Client: What surface of the target does this antibody Fv cover? The target is a bacterial molybdopterin synthase sulfur carrier subunit.

Target sequence: MLIRVLLFAAARDHAGADSVSVELPAGATVAALHTELSRQLPALTPLLARSAIAVNHDFAEDSLVLSPGDEVAIIPPVSGG

Starting design: VH: QVQLQQSGAELVKPGASVKLSCKASGYTFTKYDMYWVKQRPGQGLEWIGEILPVYGFTNFNEKFKSKATLTVDKSSSTAYMQLSSLTSEDSAVYYCTRDESFDYWGQGTLVTVSA VL: DIQMTQSPASLSVSVGETVTITCRASENVNNYLAWYQQKQGKSPQLLVYAASKLADGVPSRFSGSGSGTQYSLKINSLQSEDFGSYYCQHYYDLPLTFGGGTKLEIK

Predicted complex (target, then binder):
């Protein structure tokens, strides 16, 4: 399952891109996404710990199960959330 | 080229409301937060609040939370700030500015609250 | 709230001099710090972000430095167009706050 993750503010700056793609197993959660982002982009790890995750325009809990086609965004502390 | 074009000066009476606009061009409006900043004559800068246009998420300086309302119109790439229950303390220049580092600024809108 | 203390409040200097403006945060802002220049009657303009990164088009005579709670803006070989007001601002956490400003005047 390929998940495209939108990046704003400091997350965009640290990644050098407006988005990144993450490969996850079927049935993976927001928590699994968080872990894989930290692994793929280690420079982002301190910021991710302070950031919220939005799924389909709503803030999401770590336990939320992701589906193919979900819109995911990292919302840093000083970006709209 | 990134530009933030703000609406013209306002002369208003105490107790009224005013809606200021900030039209963005030269970039993808939904990819960057929009921030609003207040500057009173001879004084420093104060952050009012912010809006993330793609989702409409907002944050406010607690001082302005009951004073300011932030909205966007994505189809026209325009951000708005409404200031309510105006007093003389609200007389200032108001700026819109892009992203958390405030990398681009509008030209400012002067609001004068006079009896 | 993180408070930003900026010094000096004003400075009278001549063209060609080197100046340093300082900004102290009440808490660690982790290099999420910007510097702005505001000329009389104009909007602020970004000079430095991330404590030390120059914004596009900013002359190399400007530099930012510091970490933690202590940050500085340095202007080498001051030019006539550099007179105006300077502000620091952190963007580490909400609320975003500015320093009180430094007015740089021609001597």
């Amino acid at each position: 399952m390929l998940i495209r993750v939108l990046l704003f503010a400091a997350a965009r700056d640290h990644a050098g891109a407006d988005s990144v793609s993450v490969e996850l197993p079927a049935g993976a959660t927001v928590a699994a996404l968080h872990t894989e982002l930290s692994r793929q982009l280690p420079a982002l790890t301190p910021l991710l710990a302070r950031s919220a995750i939005a799924v389909n325009h709503d803030f999401a809990e770590d336990s939320l199960v992701l589906s193919p086609g979900d819109e995911v965004a990292i919302i840093p502390p000083v970006s709209g959330g | 080229q990134v530009q933030l074009q703000q609406s013209g000066a306002e002369l208003v009476k105490p107790g009224a409301s005013v809606k200021l606009s900030c039209k963005a061009s030269g970039y993808t409006f939904t990819k960057y937060d929009m921030y609003w900043v207040k500057q009173r004559p001879g004084q420093g800068l104060e952050w009012i609040g912010e809006i993330l246009p793609v989702y409409g998420f907002t944050n406010f300086n607690e001082k302005f939370k009951s004073k300011a309302t932030l909205t966007v119109d994505k189809s026209s790439s325009t951000a708005y700030m409404q200031l309510s229950s105006l007093t003389s303390e609200d007389s200032a220049v108001y700026y819109c500015t892009r992203d958390e580092s405030f990398d681009y600024w509008g030209q400012g809108t002067l609001v004068t609250v006079s009896a | 709230d993180i408070q930003m203390t900026q010094s000096p409040a004003s400075l009278s200097v001549s063209v060609g001099e080197t100046v340093t403006i300082t900004c102290r945060a009440s808490e660690n802002v982790n290099n999420y710090l910007a510097w702005y220049q505001q000329k009389q009657g104009k909007s602020p303009q970004l000079l430095v972000y991330a404590a030390s990164k120059l914004a596009d088009g900013v002359p190399s005579r400007f530099s930012g430095s510091g970490s933690g709670t202590q940050y500085s803006l340095k202007i080498n070989s001051l030019q006539s167009e550099d007179f105006g007001s300077y502000y620091c601002q952190h963007y580490y956490d909400l609320p975003l706050t500015f320093g009180g400003g430094t007015k740089l005047e021609i001597k």

Consultant: It covers the C-terminal tail around V78, S79 and G80, the stretch from F8 to D18, and a neighbouring face including R50, H57, F59 and I75. Numbering runs sequentially along each chain. All structures and binding effects here are model predictions, so experiments might show otherwise.

Client: Which way does affinity move with heavy-chain Y to A at position 32 plus light-chain Y to F at position 92?

Consultant: Sharply downward, in the prediction. Heavy-chain Y32 rests against the target's R12, while light-chain Y92 lies against R50 and hydrogen-bonds to it through its backbone. The candidate has no reliable bound arrangement, and neither mutation can be singled out.

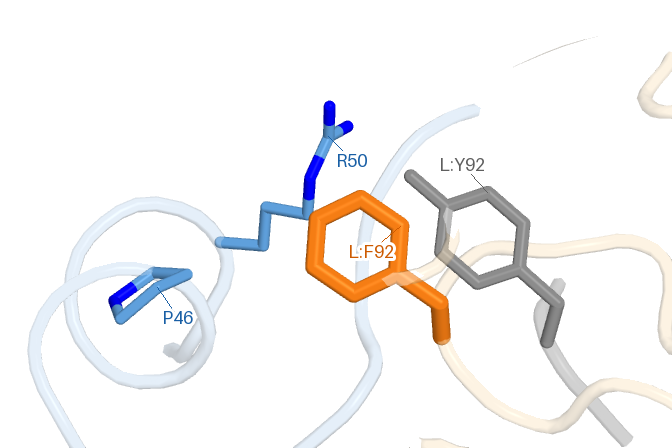
Light-chain Y to F at position 92 near the target's P46 and R50, with the old side chain gray, the new one orange and target residues blue. These views use one predicted model apiece and draw its polar contacts as dashes; the discussion ignores those that don't recur across predictions.

Client: Tighter, looser or the same with light-chain Y to L at position 91?

Consultant: Much looser, as modelled. Y91 only grazes the target's V78, yet with leucine no convincing complex emerges. That faint contact does not explain the loss.

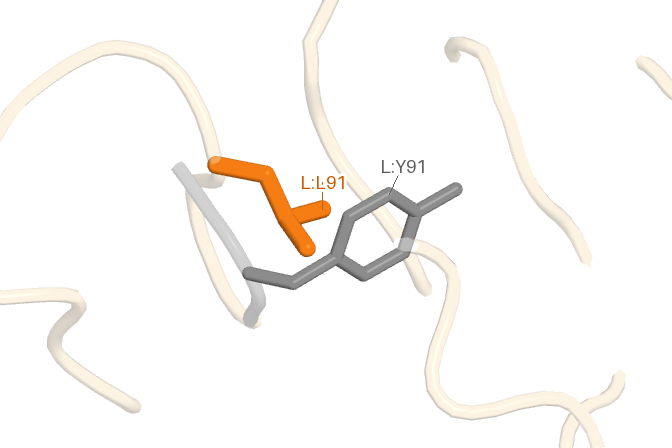
Light-chain Y to L at position 91, with no target residue close enough to draw.

Client: Does heavy-chain Y to L at position 35, with light-chain Y to P at position 91, give a stronger binder?

Consultant: No, the prediction is far weaker, with the binding geometry uncertain. Leucine cannot make Y35's hydrogen bond to the target's V78 backbone, and proline could distort the light-chain loop, but their effects are inseparable here.

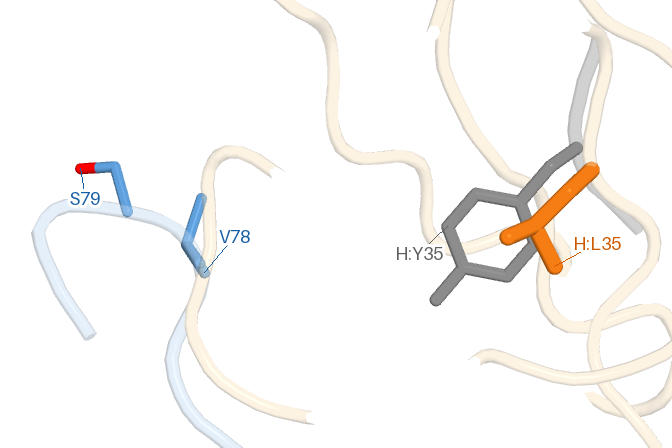
Heavy-chain Y to L at position 35, beside the target's V78 and S79.

Client: What is your verdict on heavy-chain E to L at position 100 with light-chain L to P at position 94?

Consultant: Very unfavourable; computed binding drops steeply. E100 sits against the target's A9, A10 and V78 and hydrogen-bonds to the A10 backbone, while L94 also touches V78. No dependable placement remains. Removing a negative charge near the target's D13 evidently cannot offset whatever the pair disrupts.

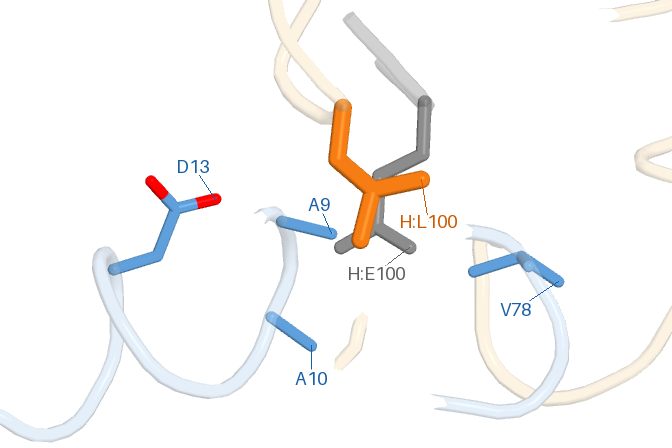
Heavy-chain E to L at position 100, among the target's A9, A10, D13 and V78.

Client: Are heavy-chain Y to F at position 35 and E to S at position 50 harmful or helpful?

Consultant: Helpful, by prediction, and this becomes the best design so far. Y35's hydrogen bond to the target's V78 backbone goes, as do E50's contact with S79 and bond to the G80 backbone. F35 and S50 merely brush the tail. Removing a bulky, charged glutamate may ease its fit, though either mutation could be responsible.

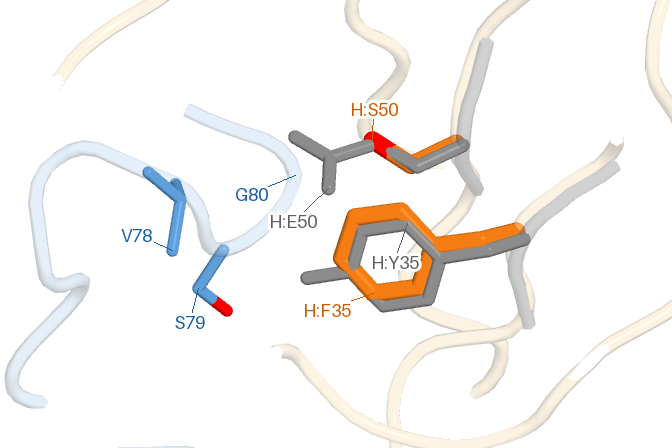
Heavy-chain E to S at position 50 and Y to F at position 35, by the target's V78, S79 and G80.

Client: Building on that, where does affinity go with heavy-chain N to T at position 59?

Consultant: Upward, in the model, making this the best design so far. Threonine keeps asparagine's contact with the target's G80 but drops its hydrogen bond to the S79 backbone. Heavy-chain F57 also loses touch with H57 and G80, and light-chain L96 with V78. These losses leave the gain unexplained.

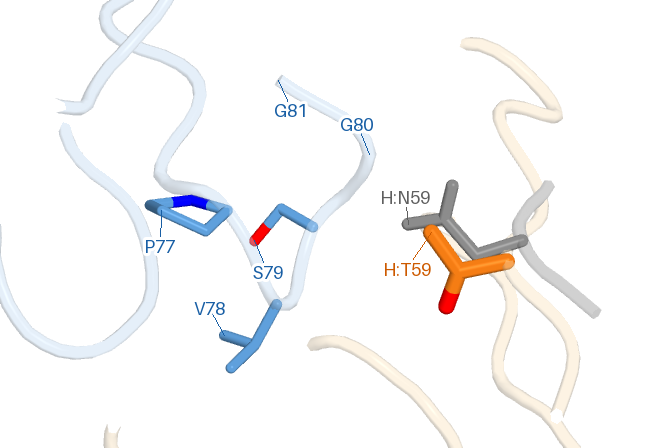
Heavy-chain N to T at position 59, alongside the target's tail from P77 to G81.

Client: Tighter or looser with heavy-chain Y to D at position 32 and L to Y at position 52?

Consultant: Far looser is the prediction. Y32 lies against the target's R12 and L52 against F8, but the candidate cannot be placed with confidence. Aspartate might attract arginine, yet any such benefit fails to rescue the pair.

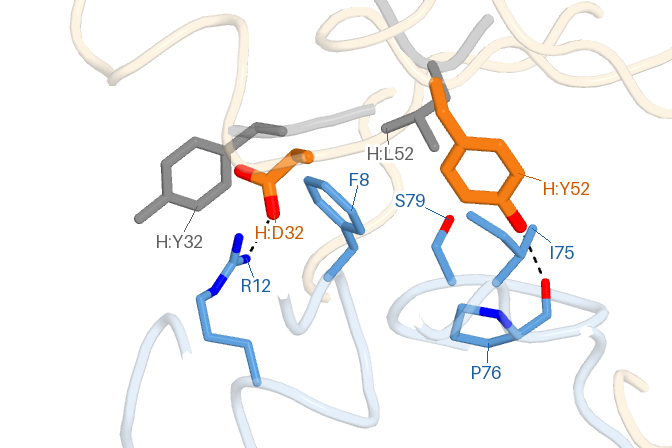
Heavy-chain L to Y at position 52 and Y to D at position 32, with the target's F8, R12 and S79.

Client: Is heavy-chain L to Y at position 52, alone, stronger than the best design so far?

Consultant: No, it is expected to be much weaker, again without a trustworthy complex. This mutation therefore suffices for a large loss. Leucine's nonpolar contact with the target's F8 probably occupies a space too tight for tyrosine.

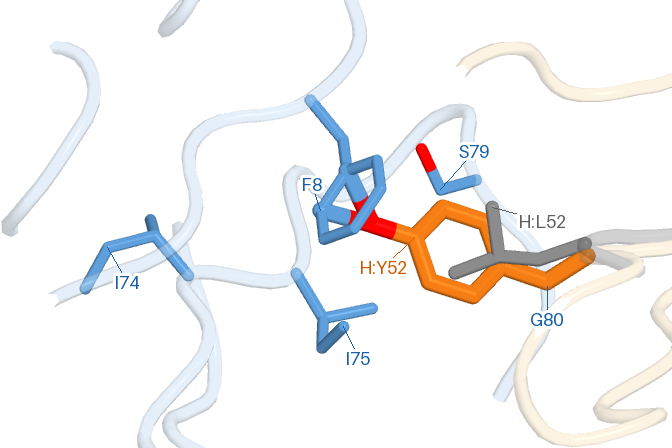
Heavy-chain L to Y at position 52, near the target's F8, I75 and S79.

Client: How would you judge heavy-chain F to Y at position 57?

Consultant: Neutral; predicted binding is about flat, so F57 stays. Both rings meet the target's F59 and I75. Tyrosine gains a hydrogen bond to the H57 backbone and gives up contact with A54, perhaps an even trade.

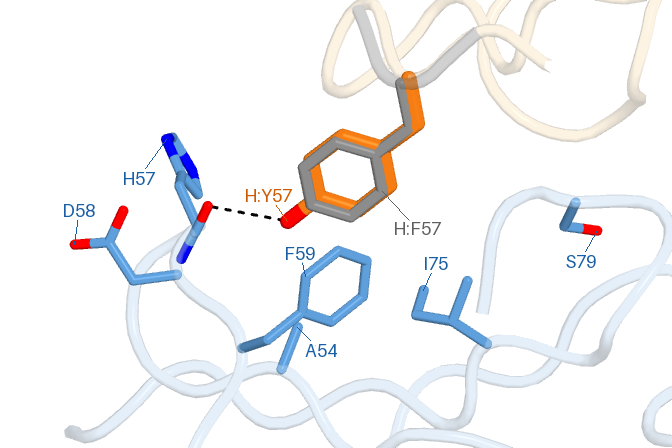
Heavy-chain F to Y at position 57, with the target's A54, H57, F59 and I75.

Client: Does light-chain D to E at position 93 help or harm?

Consultant: It harms predicted binding. Aspartate skims the target's P77, whereas the longer glutamate skims R50 and V78 without forming a salt bridge. Heavy-chain D33 and F57 gain contacts, so the reason for the decline is unclear.

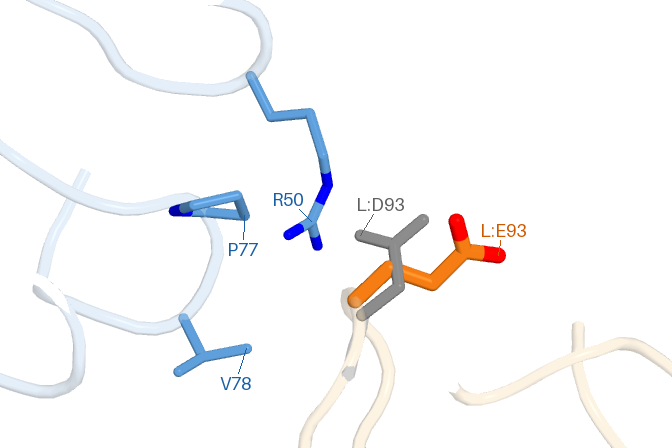
Light-chain D to E at position 93, near the target's R50, P77 and V78.

Client: Which way does affinity move with light-chain Y to I at position 91?

Consultant: It stays roughly put in the model, so Y91 remains. Isoleucine trades the faint touch on the target's V78 for no lasting contact. The heavy chain gains contacts with F8, V78 and S79, while the light chain loses some with A10 and R50. Leucine fares much worse here, but in the starting design, so either shape or background could matter.

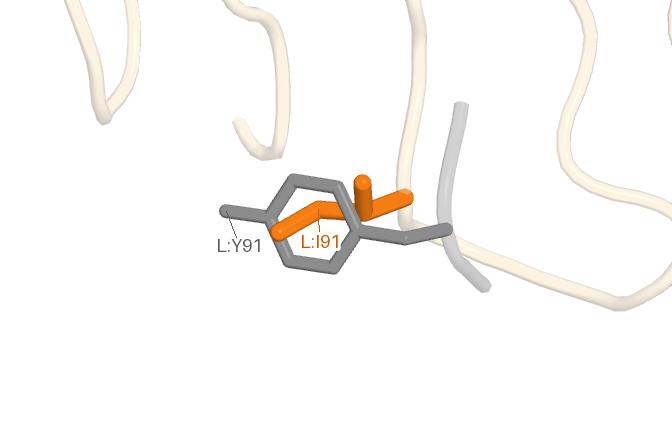
Light-chain Y to I at position 91, with no target residue within drawing range.

Client: Tighter or looser with heavy-chain D to E at position 99 and light-chain L to I at position 94?

Consultant: About the same, as computed, and neither is kept. Glutamate preserves the salt bridge to the target's R12 and the like-charge proximity to D13. Isoleucine touches V78 more lightly than leucine, while heavy-chain F35 and T59 close in on it, possibly compensating.

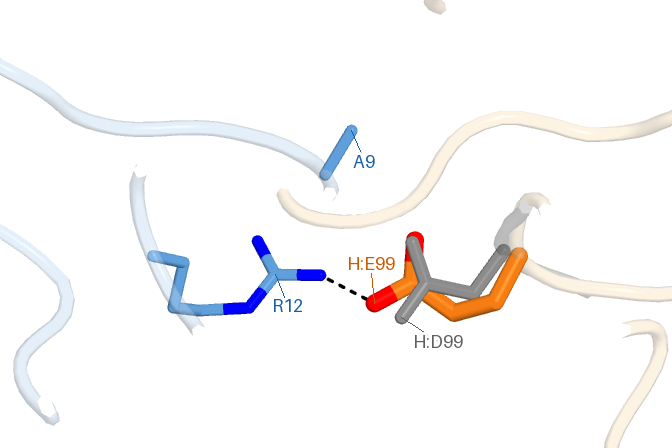
Heavy-chain D to E at position 99, beside the target's A9 and R12.

Client: Is heavy-chain Y to K at position 32 a stronger binder?

Consultant: No, weaker by prediction. Lysine still lies along the target's R12 but brings positive charges together. Neighbouring heavy-chain K31 also loses its backbone hydrogen bond to R12 and its close fit against D18. The neutral ring seems to steady this patch.

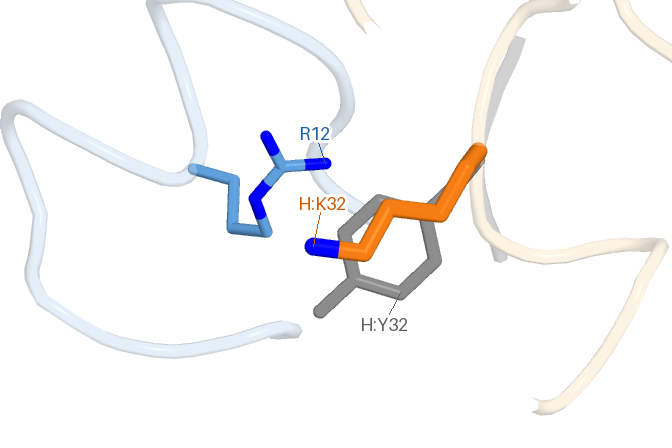
Heavy-chain Y to K at position 32, next to the target's R12.

Client: Your verdict on heavy-chain Y to V at position 32 with light-chain D to E at position 93?

Consultant: Strongly unfavourable for modelled binding. Valine hardly reaches the target's R12, and heavy-chain K31 loses the same contacts as before. E93 again grazes R50 and V78. The drop exceeds that from E93 alone, suggesting that losing the ring hurts even without charge repulsion.

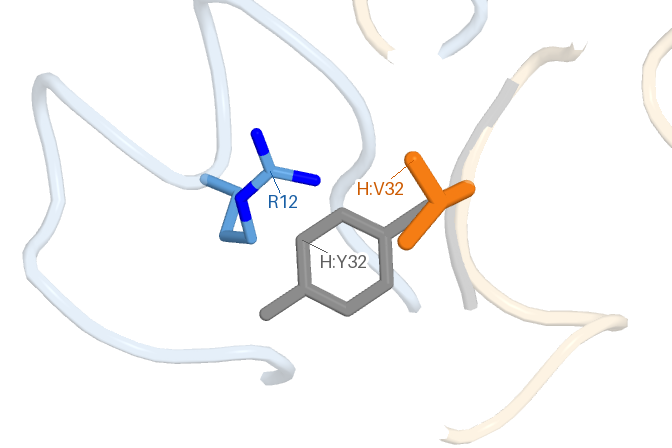
Heavy-chain Y to V at position 32, facing the target's R12.

Client: Is heavy-chain K to Y at position 31 harmful or helpful?

Consultant: Very harmful, the prediction says. The backbone hydrogen bond to the target's R12 survives, but the salt bridge and close contact with D18 disappear. New contacts elsewhere with F8, V78 and G80 do not compensate, so the charge pair appears important.

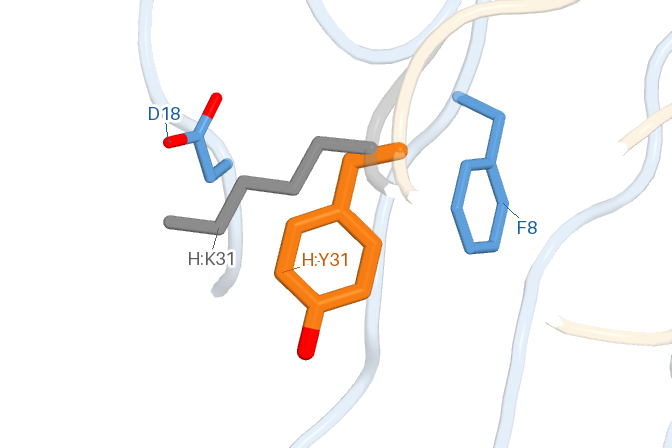
Heavy-chain K to Y at position 31, with the target's F8 and D18.

Client: Which design is best overall?

Consultant: The one with heavy-chain F35, S50 and T59. Its predicted binding is far better than the start's, with a confidently modelled interface in which S50 hydrogen-bonds to the target's V78 backbone.

Final design: VH: QVQLQQSGAELVKPGASVKLSCKASGYTFTKYDMFWVKQRPGQGLEWIGSILPVYGFTTFNEKFKSKATLTVDKSSSTAYMQLSSLTSEDSAVYYCTRDESFDYWGQGTLVTVSA VL: DIQMTQSPASLSVSVGETVTITCRASENVNNYLAWYQQKQGKSPQLLVYAASKLADGVPSRFSGSGSGTQYSLKINSLQSEDFGSYYCQHYYDLPLTFGGGTKLEIK

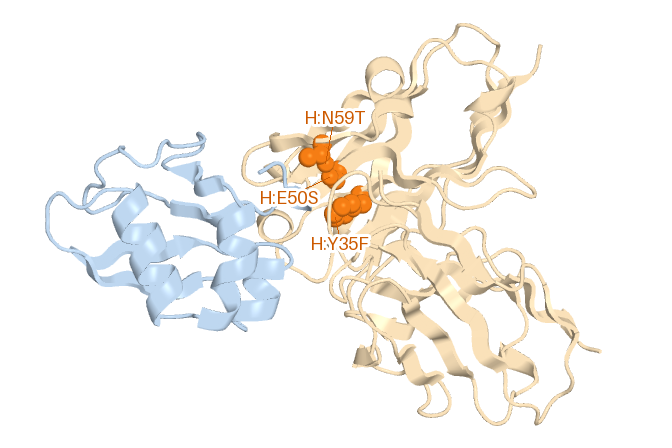
The final complex, with the target pale blue, the binder pale orange and side chains that differ from the start as orange spheres.

Client: What does this target want from a binder?

Consultant: The predictions favor a positive heavy-chain K31 opposite the target's D18, with aromatic Y32 and an acidic residue at 99 against R12. They favor compact, nonpolar heavy-chain L52 on F8, an aromatic ring at 57 over F59 and I75, and F35 with small, neutral S50 and T59 around the tail.

Heavy-chain D33, V54, Y55 and E100 and light-chain Y32, Y92 and L94 also carry the modelled interface, though none is tested alone. Avoid tyrosine at heavy-chain 31 or 52, small or positive side chains at heavy-chain 32, and glutamate at light-chain 93, and change light-chain 91 cautiously. An extra hydrogen bond does not by itself promise tighter predicted binding.